# Designing a Minibinder Against a DUF1840 Domain

## The surface being covered

The target is a DUF1840 domain-containing protein from Gammaproteobacteria. The binder is an 84-residue helical miniprotein that covers a mixed surface. At its center are target strand residues S34, A35 and I102, flanked by P33. Around them lie charged residues K5, R37 and E104, and a loop running through N98, E99 and H100.

Target sequence: MVTFKTNSHRNIDMFTGDAHAMLKLMGLSTTVPSALRAEDVPAALERLQQAIENIQTPPQTMEPDEAEEEGDEADKPIALKTRAEPLIGLLATAARANEHVIWE

Starting binder sequence: SERAKAVRVWRIIFMSMDSKIKKKLSPEDYDKLSDEVFDKLHEMIQQGASPKEIVKMFRKAVSKYIKDDEELKEFFKELEEIAA

Modelled complex:
Amino acid sequence: MVTFKTNSHRNIDMFTGDAHAMLKLMGLSTTVPSALRAEDVPAALERLQQAIENIQTPPQTMEPDEAEEEGDEADKPIALKTRAEPLIGLLATAARANEHVIWE
Amino acid sequence: SERAKAVRVWRIIFMSMDSKIKKKLSPEDYDKLSDEVFDKLHEMIQQGASPKEIVKMFRKAVSKYIKDDEELKEFFKELEEIAA
């Protein structure tokens, strides 16, 4: 279990596997405990949102095998977005408030 | 354990930056303090620093910018008790 925290938002708890997947999608280390500086939160949020959109919007062409490979270790695309939404809310709050984010 | 106390102190320090420290400093001074604290905490937690060493670092860093603040005096007293 990994808990994400910022001053102006409720804590977000995630199973460790989900937390590591989210961190990788943001381009961050999976080291715990760790922190993200307030100035870096907006870019991390954007990377997470873009990564989730790419998974849920596979290539429009019939590219069957390669489009599936990103989903093998992640749950179904809809389930991944649903599990990411609480963290997206925390990151958006931290970005607006210019606050750092920690996880442990 | 000592490690669990160190992580608890680490968490409390980060949360205090936004909740207690930020409002007491100019943006310029807060940025300088924040950069120092982030760099030192990252290094100390990875190297297994004791909770007392972490609190001592933070108290010293804050003291460069804020003196004679009663809220912070009580905060450090509580933090040192946790680190004990």

The binder meets this surface with two helices. On helix 1, W10, F14 and M15 pack against the target, R11 pairs with E104, D18 hydrogen-bonds to H100, and K22 reaches the backbone of N98. On helix 2, F38 packs on A35, R37 and H100, while D35 and D39 both form salt bridges with R37.

Everything below is computed: the complexes are predicted structures, and binding is judged from those models, not measured. Each candidate is compared with the reference, the best design so far.

## 1. D39→N

If D39→N is introduced into the binder, binding is predicted to stay about the same, so the starting design remains the reference. D39, on helix 2, forms a salt bridge with target R37. N39 has no steady contact, and binder F38 stops packing on H100. Asparagine is close in size but uncharged. D35 may soften the loss, since it also pairs with R37.

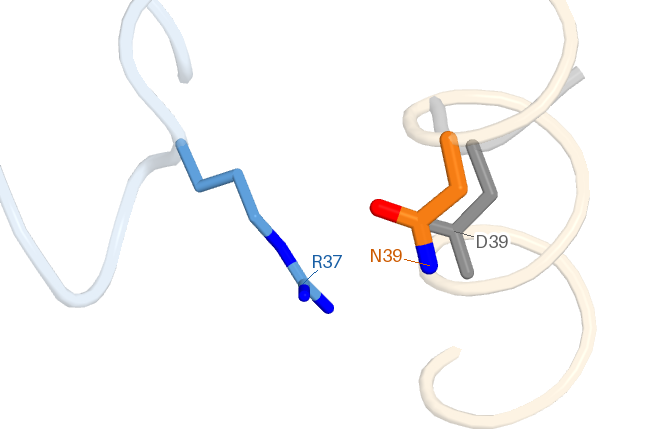
Close-up of D39→N beside target R37, with the old side chain in gray, the new one in orange and the target in blue. The close-ups each come from a single predicted structure, whose polar contacts are dashed; the text follows the consensus of the predictions, so the two can differ.

## 2. S34→I

Variant S34→I is predicted to be strongly affinity-enhancing, and it becomes the new reference. S34, on helix 2, makes no steady contact with the target. I34 grazes R37, while M15 on helix 1 shifts its packing from N7 to I102. Isoleucine is larger and more hydrophobic than serine, but such slight contacts do not account for so large a predicted gain.

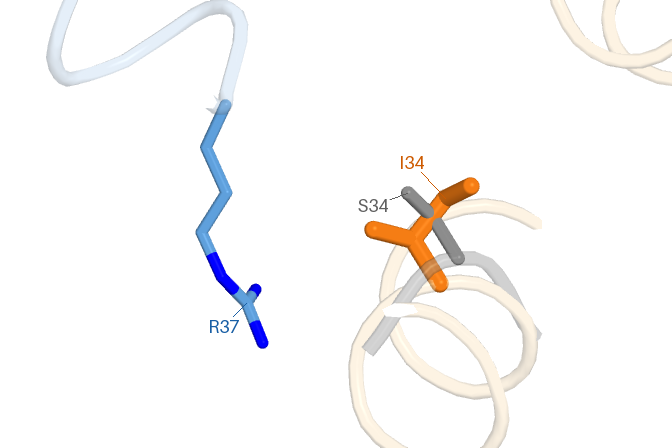
Close-up of S34→I beside target R37.

## 3. F38→Q

Were the binder to take on F38→Q, the expected result would be a large loss of binding; the reference stands. F38 sits mid-interface on helix 2, packing on A35, L36, R37 and H100. The model does not place Q38 reliably, so its new contacts cannot be read. A likely reason for the loss is that glutamine is polar and lacks the aromatic ring that covers this patch.

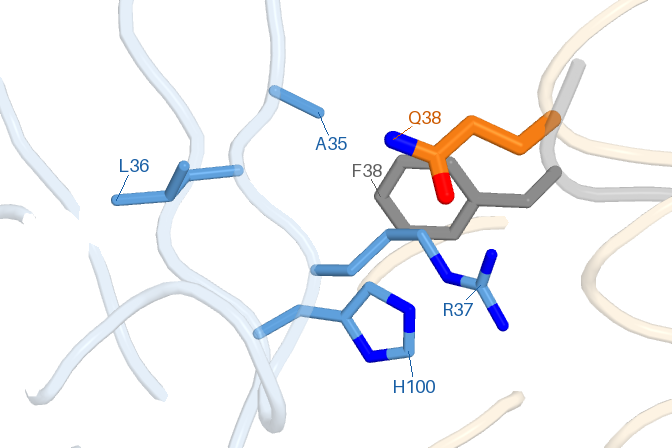
Close-up of F38→Q with target residues A35, L36, R37 and H100.

## 4. W10→F

W10→F: a much worse binder, by prediction, and it is not carried forward. W10, on helix 1, packs on P33, S34 and I102. The mutation leaves no trustworthy placement for F10. Phenylalanine is still aromatic, but it is smaller and has no polar group on its ring. Either difference could matter, and this candidate alone cannot separate them.

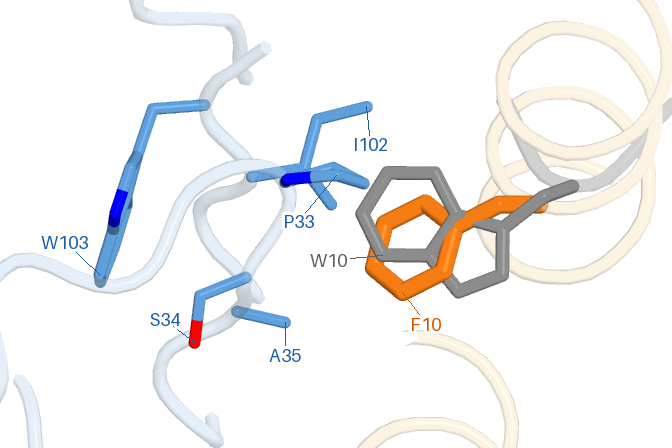
Close-up of W10→F with target residues P33, S34, A35, I102 and W103.

## 5. I45→Q

Judged against the reference, the I45→Q variant's predicted hold on the target is far looser, and the reference is kept. I45 lies toward the end of the helix 2 contact surface, where it packs on P33. The predicted complex is too uncertain to show what Q45 does instead. Exchanging a hydrophobic side chain for a polar one beside a proline probably costs packing.

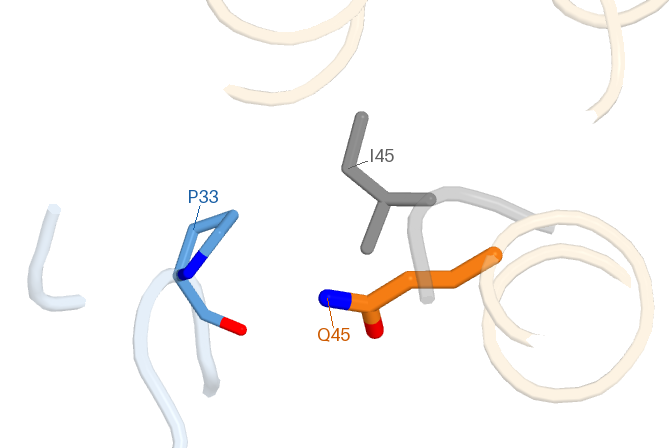
Close-up of I45→Q near target P33, with the variant laid onto the earlier design's pose.

## 6. D39→N, with I34 in place

The binder bearing D39→N is predicted to fall far below the reference, which stays unchanged. This is the first mutation again, now alongside I34. D39's salt bridge with R37 gives way to a hydrogen bond from N39 to the same residue, and D18 gains packing on H100. Losing a charge opposite arginine is a plausible cost. The contacts do not explain why the same mutation looked neutral before.

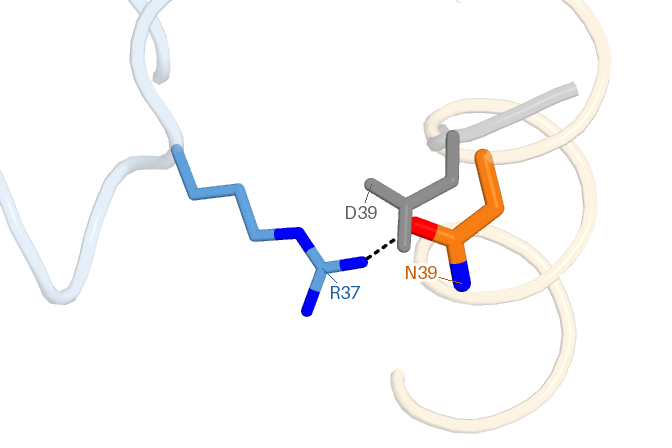
Close-up of D39→N beside target R37 in the design carrying I34.

## 7. D18→R

If D18→R is introduced into the binder, binding is predicted to weaken greatly, so the reference holds. D18, on helix 1, packs on N7 and E99 and hydrogen-bonds to both the side chain and the backbone of H100. It also sits close to E99, a residue of like charge. Arginine would remove that repulsion, yet R18 finds no dependable position. Its much greater length may simply not fit here.

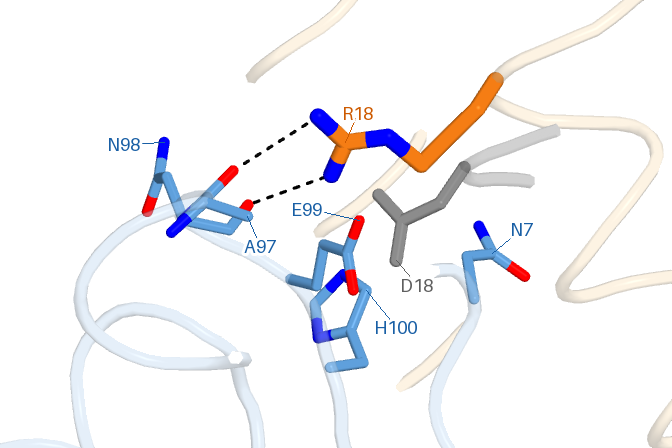
Close-up of D18→R with target residues N7, A97, N98, E99 and H100.

## 8. S19→A

Variant S19→A is predicted to be affinity-preserving, and the reference does not change. S19, on helix 1, only brushes N7, and A19 does the same. Elsewhere, W10 picks up packing on A35. The two side chains are both small, and the position touches the target so lightly that a neutral result is unsurprising.

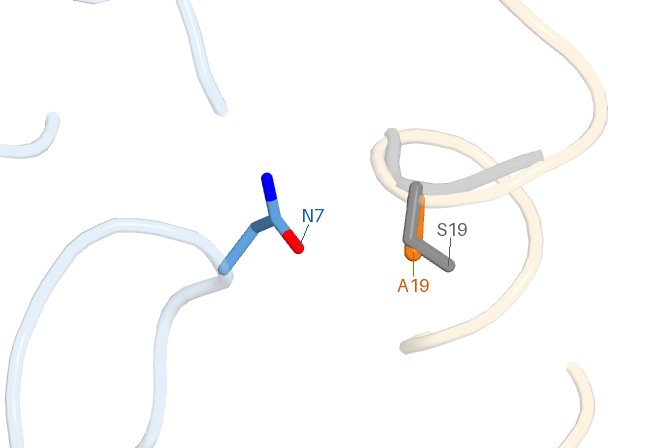
Close-up of S19→A beside target N7.

## 9. K22→Y

Were the binder to take on K22→Y, the modelled result would be a large loss of binding; the mutation is dropped. K22, on helix 1, hydrogen-bonds to the backbone of N98, whereas Y22 has no steady contact. W10 gains packing on A35 and D18 on H100, but M15 loses I102 and F38 loses H100. Tyrosine's rigid ring probably cannot stand in for lysine's long, flexible chain.

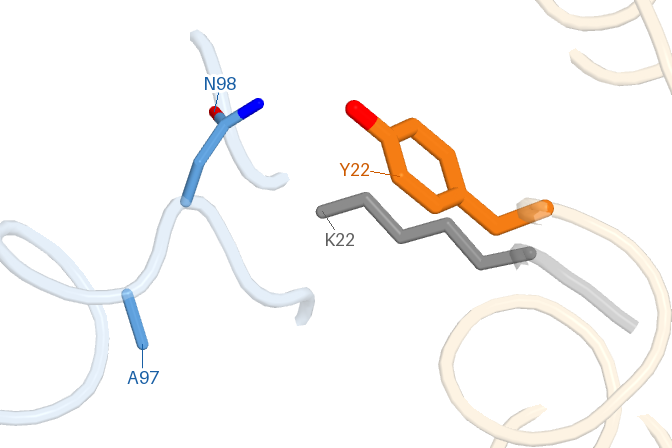
Close-up of K22→Y with target residues A97 and N98.

## 10. R11→M

R11→M: a worse binder, by prediction, so the reference remains. R11, on helix 1, packs on K5, I102 and E104 and forms a salt bridge with E104, despite sitting near the like charge of K5. M11 keeps all the packing but, being uncharged, cannot form the salt bridge. That missing charge pair is the likeliest cost, and it seems to outweigh any relief from K5.

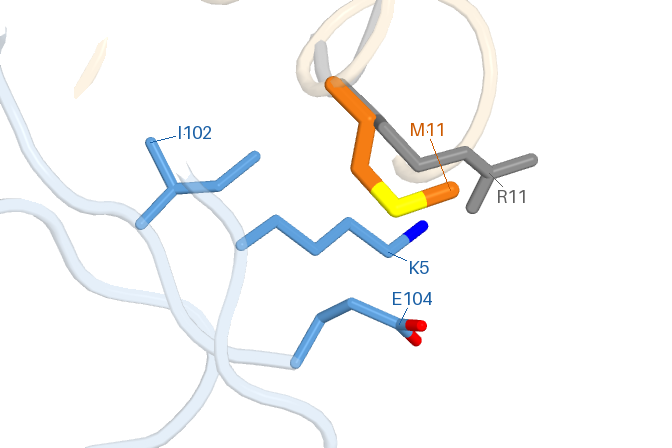
Close-up of R11→M with target residues K5, I102 and E104.

## 11. F14→S

Judged against the reference, the F14→S variant's predicted hold on the target is far looser, and it is set aside. F14, on helix 1, packs on A35, H100 and I102, and its backbone hydrogen-bonds to H100. With S14 the model loses confidence in the arrangement, so no replacement contacts can be described. Serine is small and polar, and it probably leaves the space of the aromatic ring unfilled.

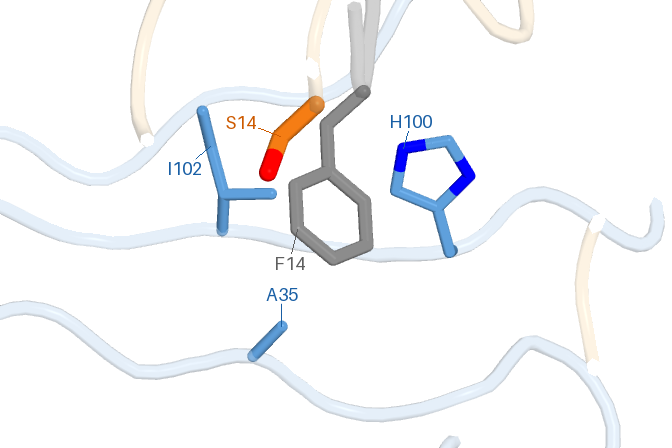
Close-up of F14→S with target residues A35, H100 and I102.

## 12. I34→W

The binder bearing I34→W is predicted to do far worse than the reference, which is retained. I34 barely meets R37. W34 packs on A35, L36, R37 and H100 and hydrogen-bonds to H100. In exchange, F38 loses its packing on L36, R37 and H100, and D31 comes near E39, a target residue of like charge. Tryptophan's bulk seems to take over ground that F38 already held.

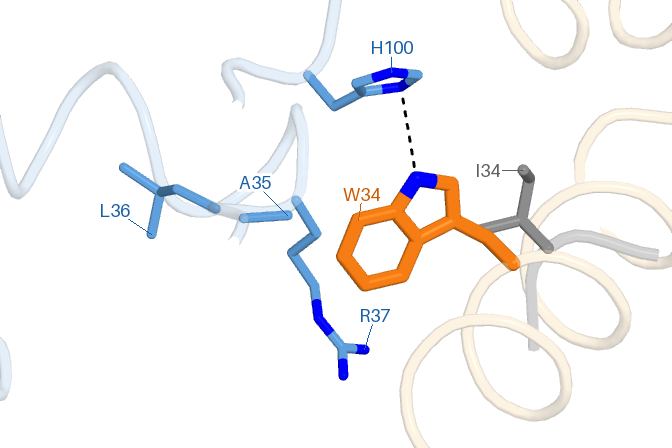
Close-up of I34→W with target residues A35, L36, R37 and H100.

## 13. M15→T

If M15→T is introduced into the binder, binding is predicted to weaken greatly, and the reference stays. M15, on helix 1, packs on T6 and I102. T15 reaches neither and only skims H100, while F38 loses its packing on H100. Threonine is shorter and more polar than methionine, which probably leaves it unable to cover the same hydrophobic surface.

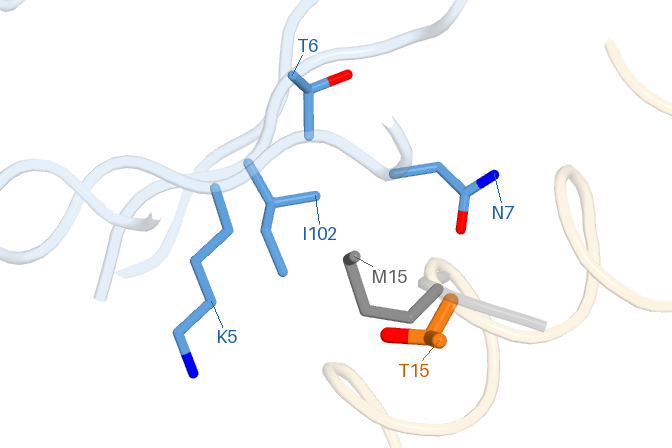
Close-up of M15→T with target residues K5, T6, N7 and I102.

## 14. R11→K

Variant R11→K is predicted to be affinity-lowering, so R11 stays in the reference. K11 keeps the positive charge, the salt bridge with E104 and the packing on I102 and E104, but no longer packs on K5. W10 gains packing on A35 and M15 on N7, without rescuing the candidate. Lysine's smaller head group may cover less surface. After R11→M, this suggests that neither the charge nor the packing suffices alone.

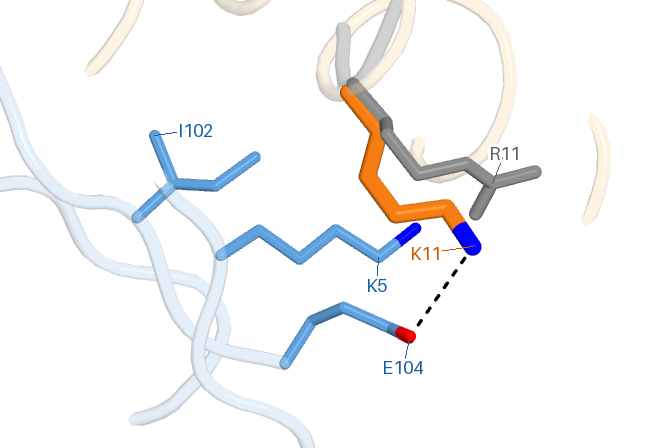
Close-up of R11→K with target residues K5, I102 and E104.

## 15. D18→N

Were the binder to take on D18→N, the expected result would be an improvement in binding, and this candidate becomes the reference. N18 still hydrogen-bonds to the side chain and backbone of H100. It adds a hydrogen bond to N7 and packs on N7, E99 and H100. M15 now packs on K5 and N7 and makes a backbone hydrogen bond to N7, though it leaves T6. Asparagine is about aspartate's size but neutral, so it plausibly helps by ending the repulsion from E99.

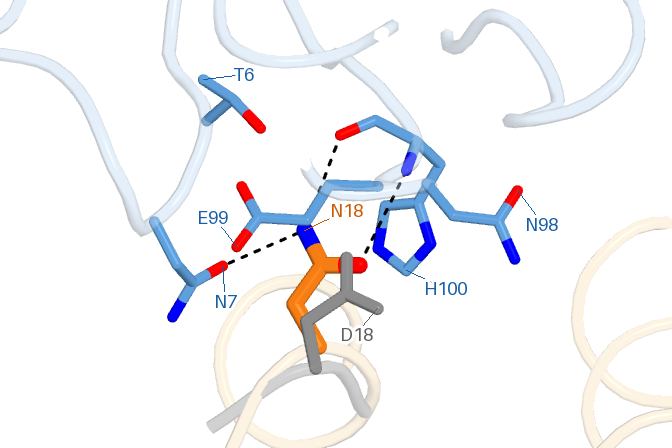
Close-up of D18→N with target residues T6, N7, N98, E99 and H100.

## 16. W10→S

W10→S: a much worse binder, by prediction, and the reference is unchanged. W10 still packs on P33, S34 and I102. No reliable pose emerges for S10, so its contacts remain unknown. Serine has neither the size nor the aromatic surface of tryptophan, which probably leaves this patch uncovered.

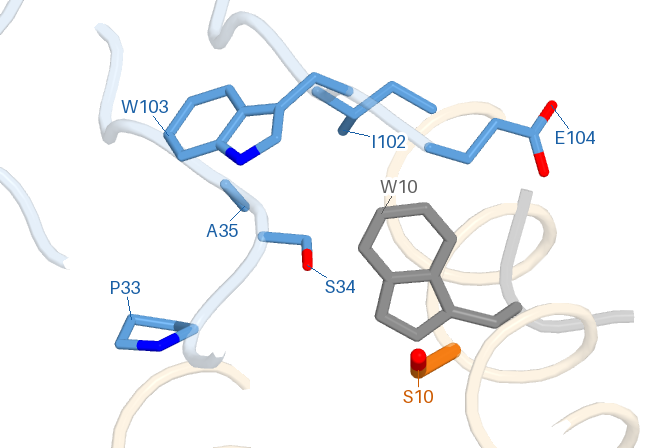
Close-up of W10→S with target residues P33, S34, A35, I102, W103 and E104.

## 17. H42→V

Judged against the reference, the H42→V variant's predicted hold on the target is firmer, and it becomes the new reference. H42, on helix 2, has no steady contact; V42 lightly touches S34 and A35. Y30 gains a hydrogen bond to H100, I34 packs on H100, and M15 regains T6. Against that, V7 loses P33, and F14 loses both its packing on H100 and its backbone hydrogen bond there. A compact hydrophobic side chain may suit the spot better than histidine, though the direct contact is slight.

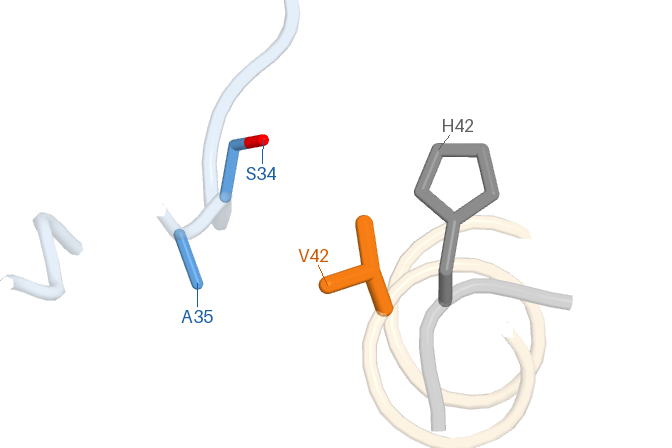
Close-up of H42→V with target residues S34 and A35.

## 18. W10→Y

The binder bearing W10→Y is predicted to perform like the reference, which is kept. Y10 packs on P33 and I102 and hydrogen-bonds to the backbone of S34. Q46 gains a hydrogen bond to S34, while R11 stops packing on E104. Tyrosine is aromatic, like phenylalanine, but carries a polar hydroxyl. That hydrogen bond may be why it is tolerated where W10→F was not, although the rest of the binder had also changed by now.

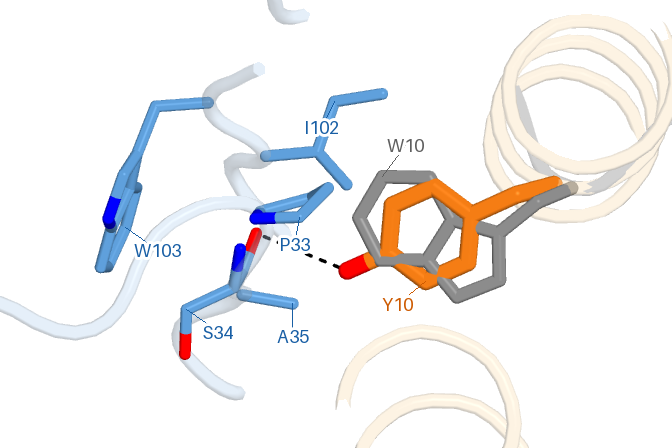
Close-up of W10→Y with target residues P33, S34, A35, I102 and W103.

## 19. I34→N

If I34→N is introduced into the binder, binding is predicted to stay about the same, so I34 remains. I34 packs on H100, and N34 hydrogen-bonds to it instead. F14 regains packing on H100 and Q46 gains a hydrogen bond to S34, but D35 loses its salt bridge with R37. A polar contact seems able to replace a hydrophobic one here, with gains and losses roughly balancing.

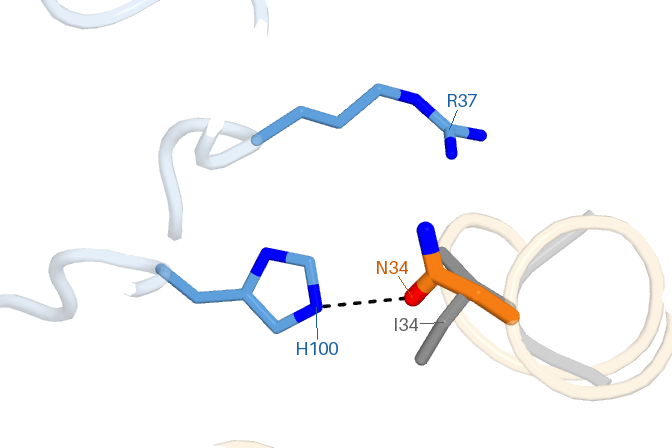
Close-up of I34→N with target residues R37 and H100.

## The final design

The best design is the reference carrying S34→I, D18→N and H42→V. Its binding is predicted to be far better than that of the starting binder.

Final binder sequence: SERAKAVRVWRIIFMSMNSKIKKKLSPEDYDKLIDEVFDKLVEMIQQGASPKEIVKMFRKAVSKYIKDDEELKEFFKELEEIAA

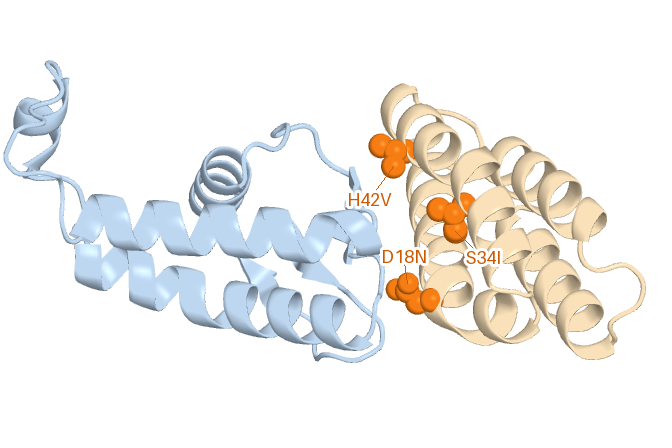
The whole final complex, with the target in pale blue, the binder in pale orange and the side chains that differ from the start as orange spheres.

## What this target wants from a binder

The predictions favor a firmly hydrophobic center. F14 and F38 are best left as large aromatics over A35 and its neighbors, I45 as a hydrophobic residue against P33, and M15 as a long hydrophobic side chain near T6 and I102. The polar replacements tried at these positions all came with large predicted losses. Position 10 favors an aromatic that also has a polar group: tryptophan and tyrosine were rated alike, while phenylalanine and serine fared far worse.

Around that center, charge and reach matter. Arginine at position 11 is preferred for combining a salt bridge to E104 with broad packing; lysine and methionine each kept only part of this and scored lower. K22 suits the backbone of N98 better than tyrosine does. Beside E99 and H100, position 18 favors a short, neutral, hydrogen-bonding asparagine over aspartate, and long arginine is best avoided. Keeping D39 opposite R37 is the safer choice, though its replacement by asparagine was neutral in one background and costly in another.

Helix 2 also has positions where modest changes count. At 34, isoleucine improved greatly on serine, and asparagine later matched it, so hydrophobicity alone is not the rule; tryptophan, which displaced F38, is the one to avoid. At 42, valine is favored over histidine. Position 19 appears indifferent to serine or alanine. Overall, the predictions favor protecting the aromatic center, matching charges at the rim and filling gaps without crowding side chains that already pack well.